The target was a DUF982 domain-containing protein from Labrys.

Target sequence: MMTHPFVGAVLFARGMGVASHVGNTEAALYYLENKWPDRKGTRHDRARRICKRTIAGEATIQEARDAFVQALAEAQFDLLDTTSSQNPRRRPRNH

Starting antibody Fv, with heavy (HC) and light (LC) chains each numbered sequentially: VH: QVQLQQSGAELVKPGASVKLSCKASGYISRYSGLQWVKQRPGQGLEWIGEIEIGNGDTNYNQKFKGKATLTVDTSSSTAYMQLSSLTSEDSAVYYCANFTTRNAYWGQGTTLTVSS VL: DVVMTQTPLSLPVSLGDQASISCRSSQSPPSPRESSYLHWYLQKPGQSPKLLIYKNSNRASGVPDRFSGSGSGTDFTLKISRVEAEDLGVYFCSQTYINSITFGGGTKLEIK

Computed backbone of the complex, before any changes:
């Protein structure tokens, strides 16, 4: 089974704990289902559905990434430099 | 709002293992995790690692891999840290903490003394 | 490994003085433009650390406005505009990284 990698990883802070790196749709879905605040909104529900559809080949990877970013913003995570125009050549870290 | 109650002081011999506990009461956010921190006398704070209460996922400081093992009992909201192969270098105060968006809640600390 | 270096190690002051504590990291934080993930704590003798400043410049609840944080990149500063007796203790900086957290070695603020 192939993974569904994002073009650019999503980097975000979870309060004052460690920062997180999410580089594919499967990891984003895991986060949405297992690492989310207890109060969940409509963007969380939408992101879960879209990630599942993307894994099933029924939506694009970019749609999953965008939905995940919107869900993170809804939950008030701090988005890090995942798409910075000042550093367009950044690569996801492999760790 | 969050209270973290840690287990009492421990006096142990070199080579033994010990299991420290941290019980959370009040609301604790699953996405911020529960942190463990070491403080030796006259030294700074060292981050050991974190464990997420809801799913048991861990992140470790590389220095403490093989030394510390973090676990959680979700039903009692109690996190545990096991320290193995104890030496005098492990003598310290150990804190658990919950780091949220705007707050940090710390337990009272547990003093571990490793002495022959 | 990220190393957080605090200076000075000891800062003797008179009450009412301005105090300045520096924290330097060996590596840049993940996103210096968006926000700094550098935090400041005060630890008094026999107590757990208490949060003063989160994300570089935000005061925690109940922290007086005489405390301020600033900096970017690898260099950060905590300032106390008028030191009071309740401010004495050891100050620590802390930095968030991908999958890790690092603490500085501490700065003891004490009476001259």
């Amino acid at each position: 089974m192939m993974t569904h990698p994002f073009v650019g990883a999503v980097l975000f802070a979870r309060g004052m704990g460690v920062a997180s790196h999410v580089g594919n749709t499967e990891a984003a879905l895991y986060y949405l289902e297992n690492k989310w605040p207890d109060r969940k909104g409509t963007r969380h529900d939408r992101a879960r559905r879209i990630c599942k559809r993307t894994i099933a080949g029924e939506a694009t990877i970019q749609e999953a990434r965008d939905a995940f970013v919107q869900a993170l913003a809804e939950a008030q995570f701090d988005l890090l430099d995942t798409t910075s125009s000042q550093n367009p050549r950044r690569r996801p870290r492999n760790h | 709002q969050v209270q973290l109650q840690q287990s009492g002081a421990e006096l142990v011999k070199p080579g033994a293992s010990v299991k420290l506990s941290c019980k959370a009461s009040g609301y604790i956010s699953r996405y911020s995790g529960l942190q463990w921190v070491k403080q030796r006398p006259g030294q700074g704070l060292e981050w050991i690692g974190e464990i997420e209460i809801g799913n048991g996922d861990t992140n470790y400081n590389q220095k403490f891999k093989g030394k510390a093992t973090l676990t959680v009992d979700t039903s009692s909201s109690t996190a545990y840290m096991q320290l193995s192969s104890l030496t005098s270098e492990d003598s310290a105060v150990y804190y658990c903490a919950n780091f949220t968006t705007r707050n940090a809640y710390w337990g009272q600390g547990t003093t571990l003394t490793v002495s022959s | 490994d990220v190393v957080m270096t605090q200076t000075p190690l000891s800062l003797p002051v008179s009450l009412g003085d301005q105090a300045s504590i520096s924290c330097r990291s060996s590596q840049s934080p993940p996103s210096p433009r968006e926000s700094s993930y550098l935090h400041w704590y005060l630890q008094k003798p026999g107590q757990s650390p208490k949060l003063l400043i989160y994300k570089n410049s935000n005061r925690a609840s109940g922290v007086p406005d005489r405390f301020s944080g600033s900096g970017s990149g690898t260099d950060f500063t905590l300032k106390i505009s008028r030191v009071e007796a309740e401010d004495l203790g050891v100050y620590f900086c802390s930095q968030t990284y991908i999958n890790s957290i690092t603490f500085g070695g501490g700065t003891k603020l004490e009476i001259k």

All structures and changes in binding described here were predicted by computation, not measured.

## Mutant 1: HC Y31E

For HC Y31E, predicted affinity improved. The CDR-H1 tyrosine had rested against target R14, P37 and F77, its backbone hydrogen-bonded to R14. Glutamate still touched R14 and P37 and formed a salt bridge with R14, a charge pairing that probably outweighed the lost ring. This mutant became the working design.

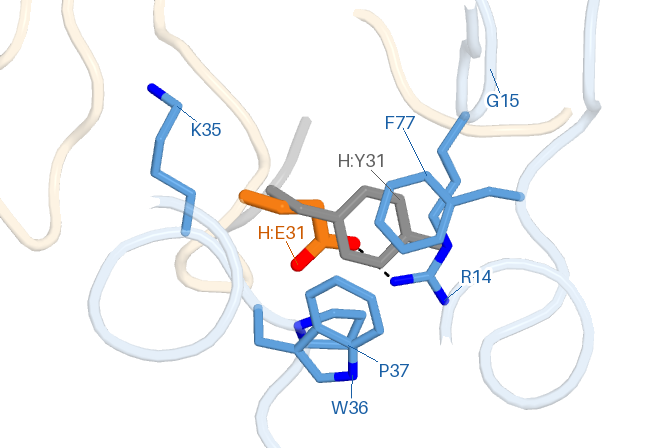
HC Y31E near target R14, P37 and F77, with the old side chain gray, the new one orange and target residues blue. Each close-up shows one of several predicted models, with close polar atoms joined by dashes; the text counts only contacts that most of the models share.

## Mutant 2: LC T96S

Carrying LC T96S, the binder was predicted to attach far less firmly. In CDR-L3, serine still hydrogen-bonded to the target backbone but lost threonine's packing against target V18 and A19. Nearby LC I98 and I101 also lost contacts, suggesting that threonine's methyl group helped seat the loop. Threonine stayed.

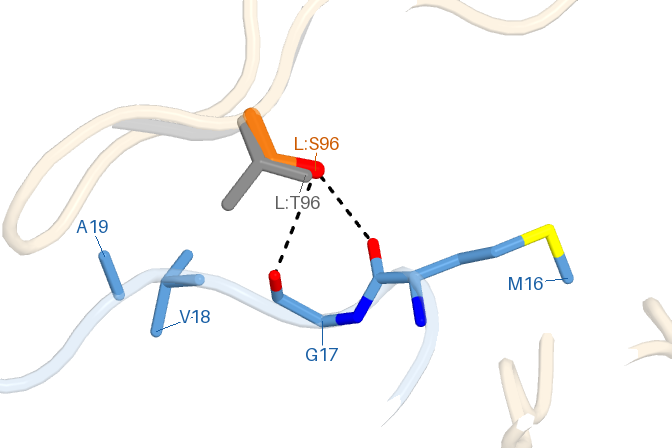
LC T96S beside target M16, G17, V18 and A19.

## Mutant 3: HC R30K

HC R30K left predicted binding about the same. The CDR-H1 arginine had only grazed target E33, N34, W36 and D38. Lysine preserved the positive charge and sat near the like-charged target K40 at no evident cost. The edit was not adopted.

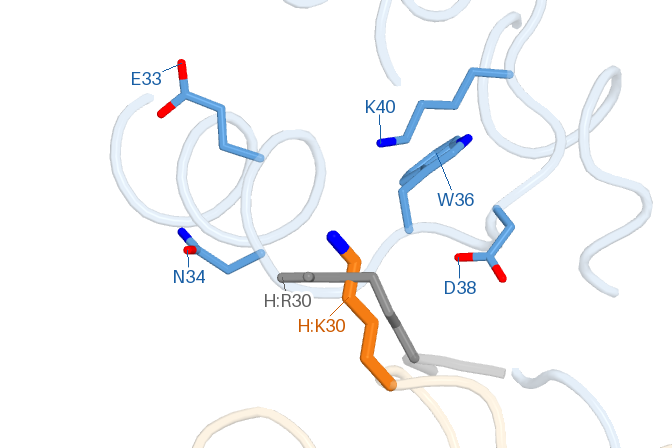
HC R30K near target E33, N34, W36, D38 and K40.

## Mutant 4: HC D57N/T100G/T101N

For HC D57N/T100G/T101N, predicted affinity fell. In CDR-H2, neutral N57 lost aspartate's salt bridge to target K35 and hydrogen bond to target Y30. In CDR-H3, G100 kept the backbone bond to target M16, while N101 traded packing against target G15 for a hydrogen bond to its backbone. Losing the aspartate was a plausible cause, though it was not tested alone. The set was discarded.

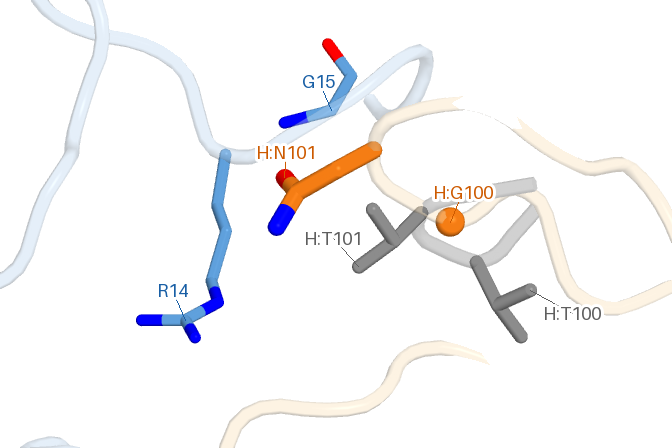
HC T100G/T101N with target R14 and G15.

## Mutant 5: HC R30V

With HC R30V, the binder was expected to hold less firmly. Valine made no lasting contact where arginine had brushed the target. Since lysine had been tolerated, length or positive charge near acidic target E33 and D38 may have mattered. Arginine remained.

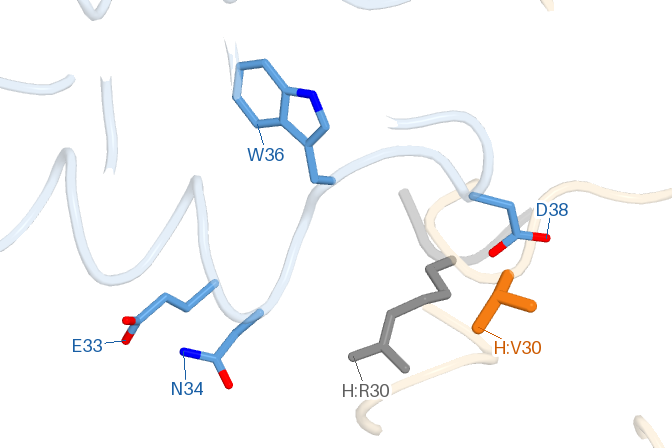
HC R30V with target E33, N34, W36 and D38.

## Mutant 6: LC Y37E/Y97A/I98L

LC Y37E/Y97A/I98L impaired predicted binding. Y37, in CDR-L1, had lain against target A13, D78 and L80 and hydrogen-bonded to D78. Glutamate lost that bond and brought negative charge close to D78, a possible source of repulsion. In CDR-L3, A97 preserved the backbone bond to target A19, while L98 exchanged target L11 and A19 for S20, keeping H21. No edit could be blamed alone, and none was kept.

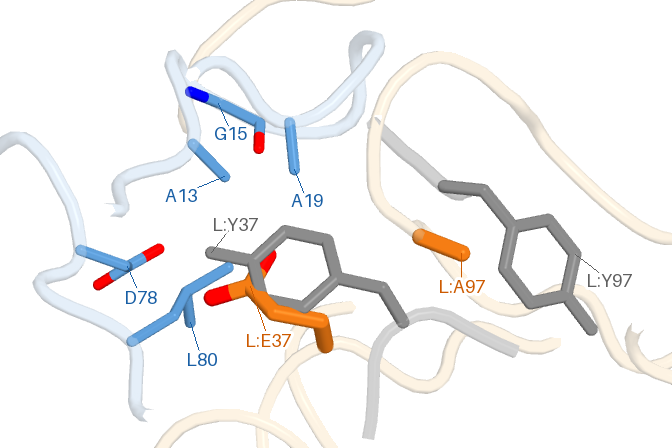
LC Y37E/Y97A with target A13, A19, D78 and L80.

## Mutant 7: LC Y37R

For LC Y37R, computed affinity declined. Arginine replaced tyrosine's contacts with a salt bridge to target D78 and hydrogen bonds to the backbone of target G15 and G17. However, LC T96 lost its hold on target M16, V18 and A19. Disturbing that residue probably cost more than the charge pair returned, and the edit was dropped.

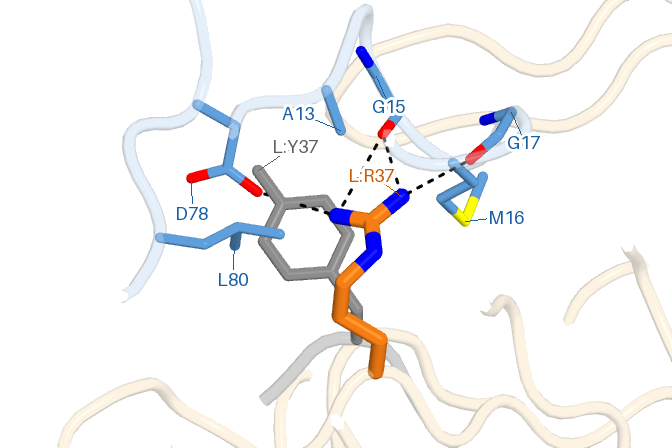
LC Y37R among target G15, G17, D78 and L80.

## Mutant 8: LC N99F

Carrying LC N99F, the binder was predicted to grip less tightly. The CDR-L3 asparagine had shared a backbone hydrogen bond with target A19. Phenylalanine instead leaned against target H21 and P92, and the pose shifted, breaking the bonds from HC N55 to target N34 and HC D57 to target Y30. The ring seemed to fit only by moving the binder. Asparagine was retained.

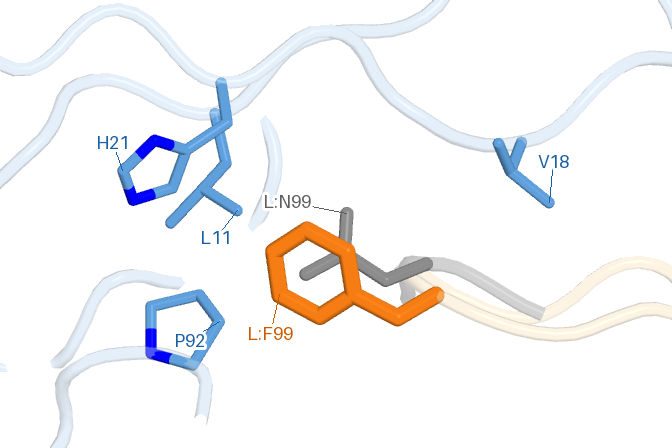
LC N99F near target V18, H21 and P92, with the old binder overlaid on the new pose.

## Mutant 9: HC S32Y

HC S32Y strengthened predicted binding. The CDR-H1 serine had made no persistent contact, whereas tyrosine lay against target R14 and hydrogen-bonded to it. HC R30 also gained a salt bridge to target D38. An aromatic ring suits arginine's flat, charged end, and the added reach probably helped. This became the working design.

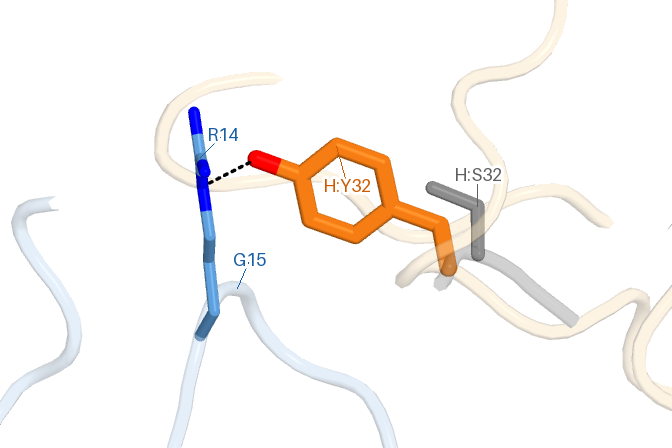
HC S32Y beside target R14 and G15.

## Mutant 10: HC G54L

For HC G54L, modelled affinity was reduced. Neither residue engaged the target from this CDR-H2 position, so direct contacts did not explain the result. HC Y27 lost a hydrogen bond to target D38, perhaps through a change in loop shape. Glycine stayed.

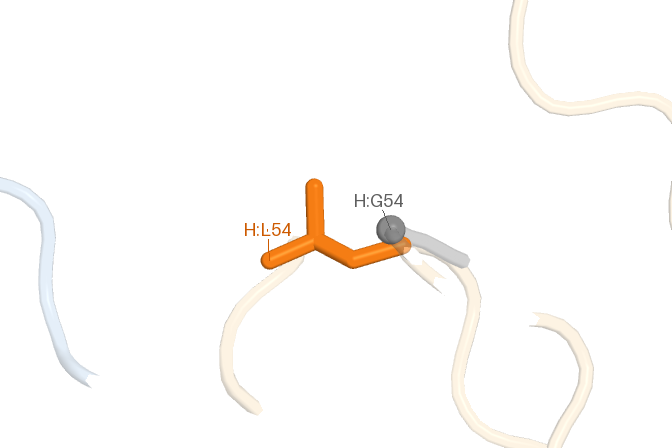
HC G54L, with no target residue close enough to be drawn.

## Mutant 11: HC Y32N and LC S31R/I98V

With HC Y32N and LC S31R/I98V, the binder was expected to attach less firmly. HC N32 hardly reached target R14, and the bridge from HC R30 to target D38 disappeared. In CDR-L1, R31 replaced serine's bond to the backbone of target L80 with a salt bridge to target D81. LC V98 still contacted target L11 and A19. Removing the tyrosine likely contributed, although its share was not isolated. The working design was unchanged.

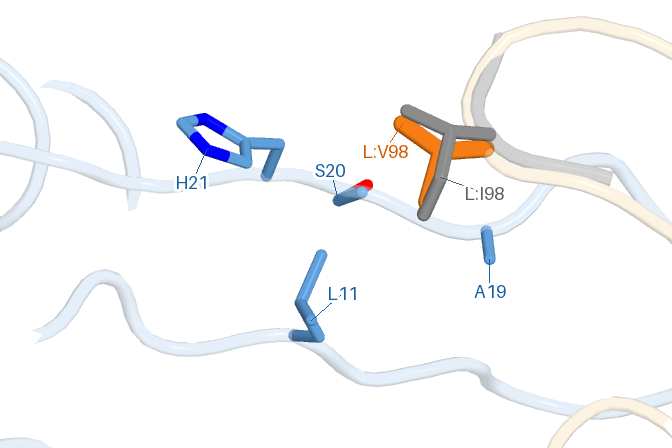
LC I98V with target L11, A19, S20 and H21.

## Mutant 12: HC E31Q and LC Y37Q/Y97Q

HC E31Q with LC Y37Q/Y97Q improved predicted binding. HC Q31 gave up the salt bridge to target R14 for a backbone hydrogen bond, still touching target P37 and F77. LC Q37 retained only the contact with target L80, while LC Q97 maintained the backbone bond to target A19. Elsewhere, LC E34 settled against target L11 and LC K55 against target D78. These neighbors may have compensated for the lost contacts, but no single edit could be credited. All three entered the working design.

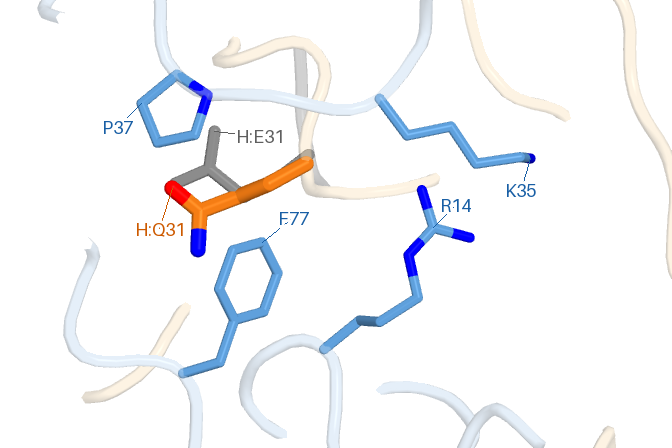
HC E31Q near target R14, K35, P37 and F77.

## Mutant 13: LC N99T

For LC N99T, predicted affinity dropped. Threonine only skimmed target V18 and, like phenylalanine, lost the backbone bond to target A19. LC S31 and R33 also lost their bonds to the backbone of target L80 and L79. Asparagine may have supported a loop shape that neither replacement could, and it was kept.

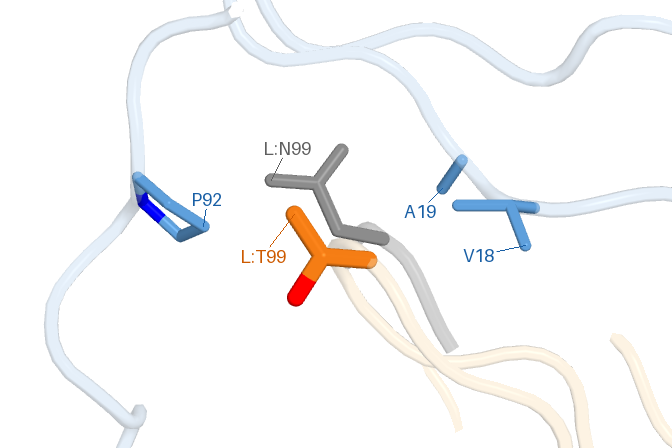
LC N99T near target V18, A19 and P92, with the old binder overlaid on the new pose.

## Mutant 14: HC Q31E/E52T and LC N56L

Carrying HC Q31E/E52T and LC N56L, the binder was predicted to hold more weakly. HC E31 restored its salt bridge to target R14, but T52, in CDR-H2, forfeited glutamate's bridges to target R14 and K35. Position 56, in CDR-L2, made no stable contact before or after. Losing HC E52 was the likeliest cause, though it was not tested separately. The edits were set aside.

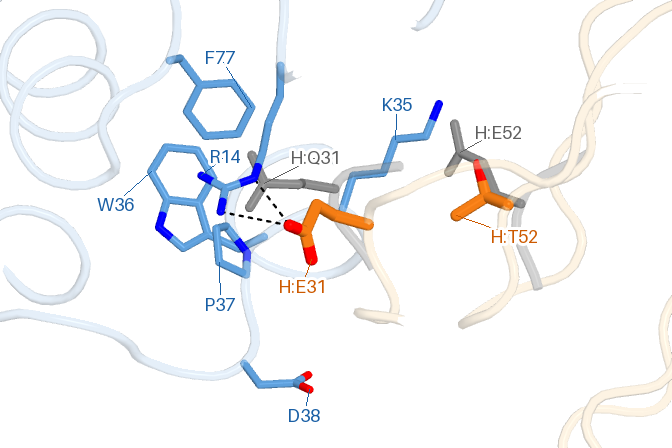
HC Q31E/E52T with target R14, K35, W36 and P37.

## Mutant 15: HC Y32E

HC Y32E weakened predicted binding. Tyrosine had covered target R14 and G15, while glutamate made no sustained contact despite the nearby positive charge. Together with serine and asparagine, this suggested that the position needed the ring's surface more than polarity or charge. Tyrosine remained.

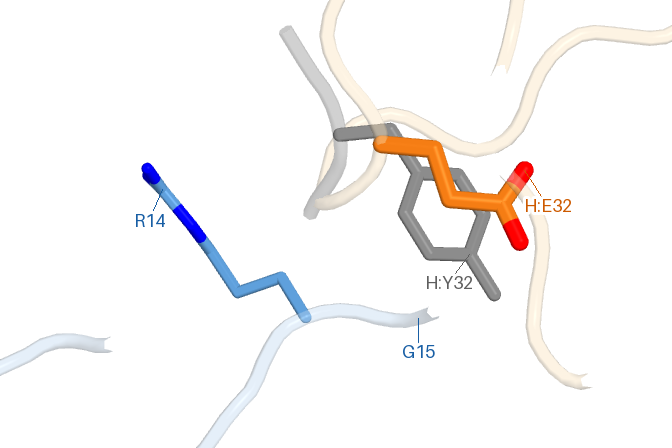
HC Y32E with target R14 and G15.

## The final design

Mutant 12 was the best overall. It differed from the start by HC Y31Q/S32Y and LC Y37Q/Y97Q, and was predicted to bind far better, with a confidently modelled interface.

Final sequence: VH: QVQLQQSGAELVKPGASVKLSCKASGYISRQYGLQWVKQRPGQGLEWIGEIEIGNGDTNYNQKFKGKATLTVDTSSSTAYMQLSSLTSEDSAVYYCANFTTRNAYWGQGTTLTVSS VL: DVVMTQTPLSLPVSLGDQASISCRSSQSPPSPRESSQLHWYLQKPGQSPKLLIYKNSNRASGVPDRFSGSGSGTDFTLKISRVEAEDLGVYFCSQTQINSITFGGGTKLEIK

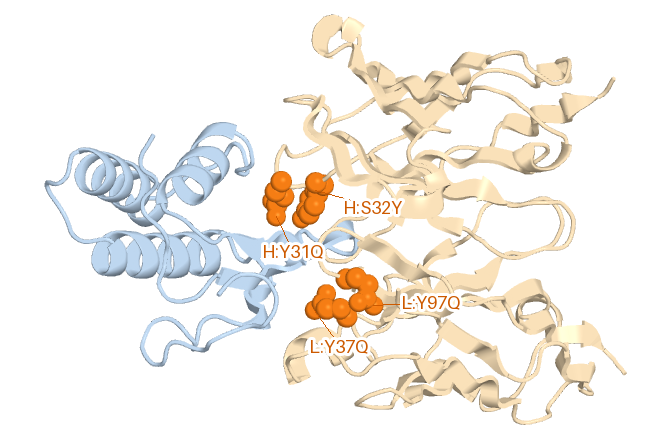
The whole final complex, with the target pale blue, the binder pale orange and side chains that differ from the start as orange spheres.

The predictions favored a close fit along target M16 to A19. HC F99 and LC H39, L51 and Y54 surrounded M16, while HC T100 and LC Q97 and N99 paired with the target backbone. LC 96 needed threonine's methyl as well as its hydroxyl, and LC 99 did best as asparagine, whereas the backbone bond at LC 97 survived different side chains.

Around target R14, K35 and D38, they favored tyrosine at HC 32, acids at HC 52 and 57, and a long basic residue at HC 30. Glutamine at HC 31 and LC 37 belonged to the best combination, though neither was tested alone.

They disfavored either charge at LC 37, leucine for glycine at HC 54, and a bulky ring at LC 99. A new salt bridge did not reliably raise predicted affinity when established contacts were lost along with it.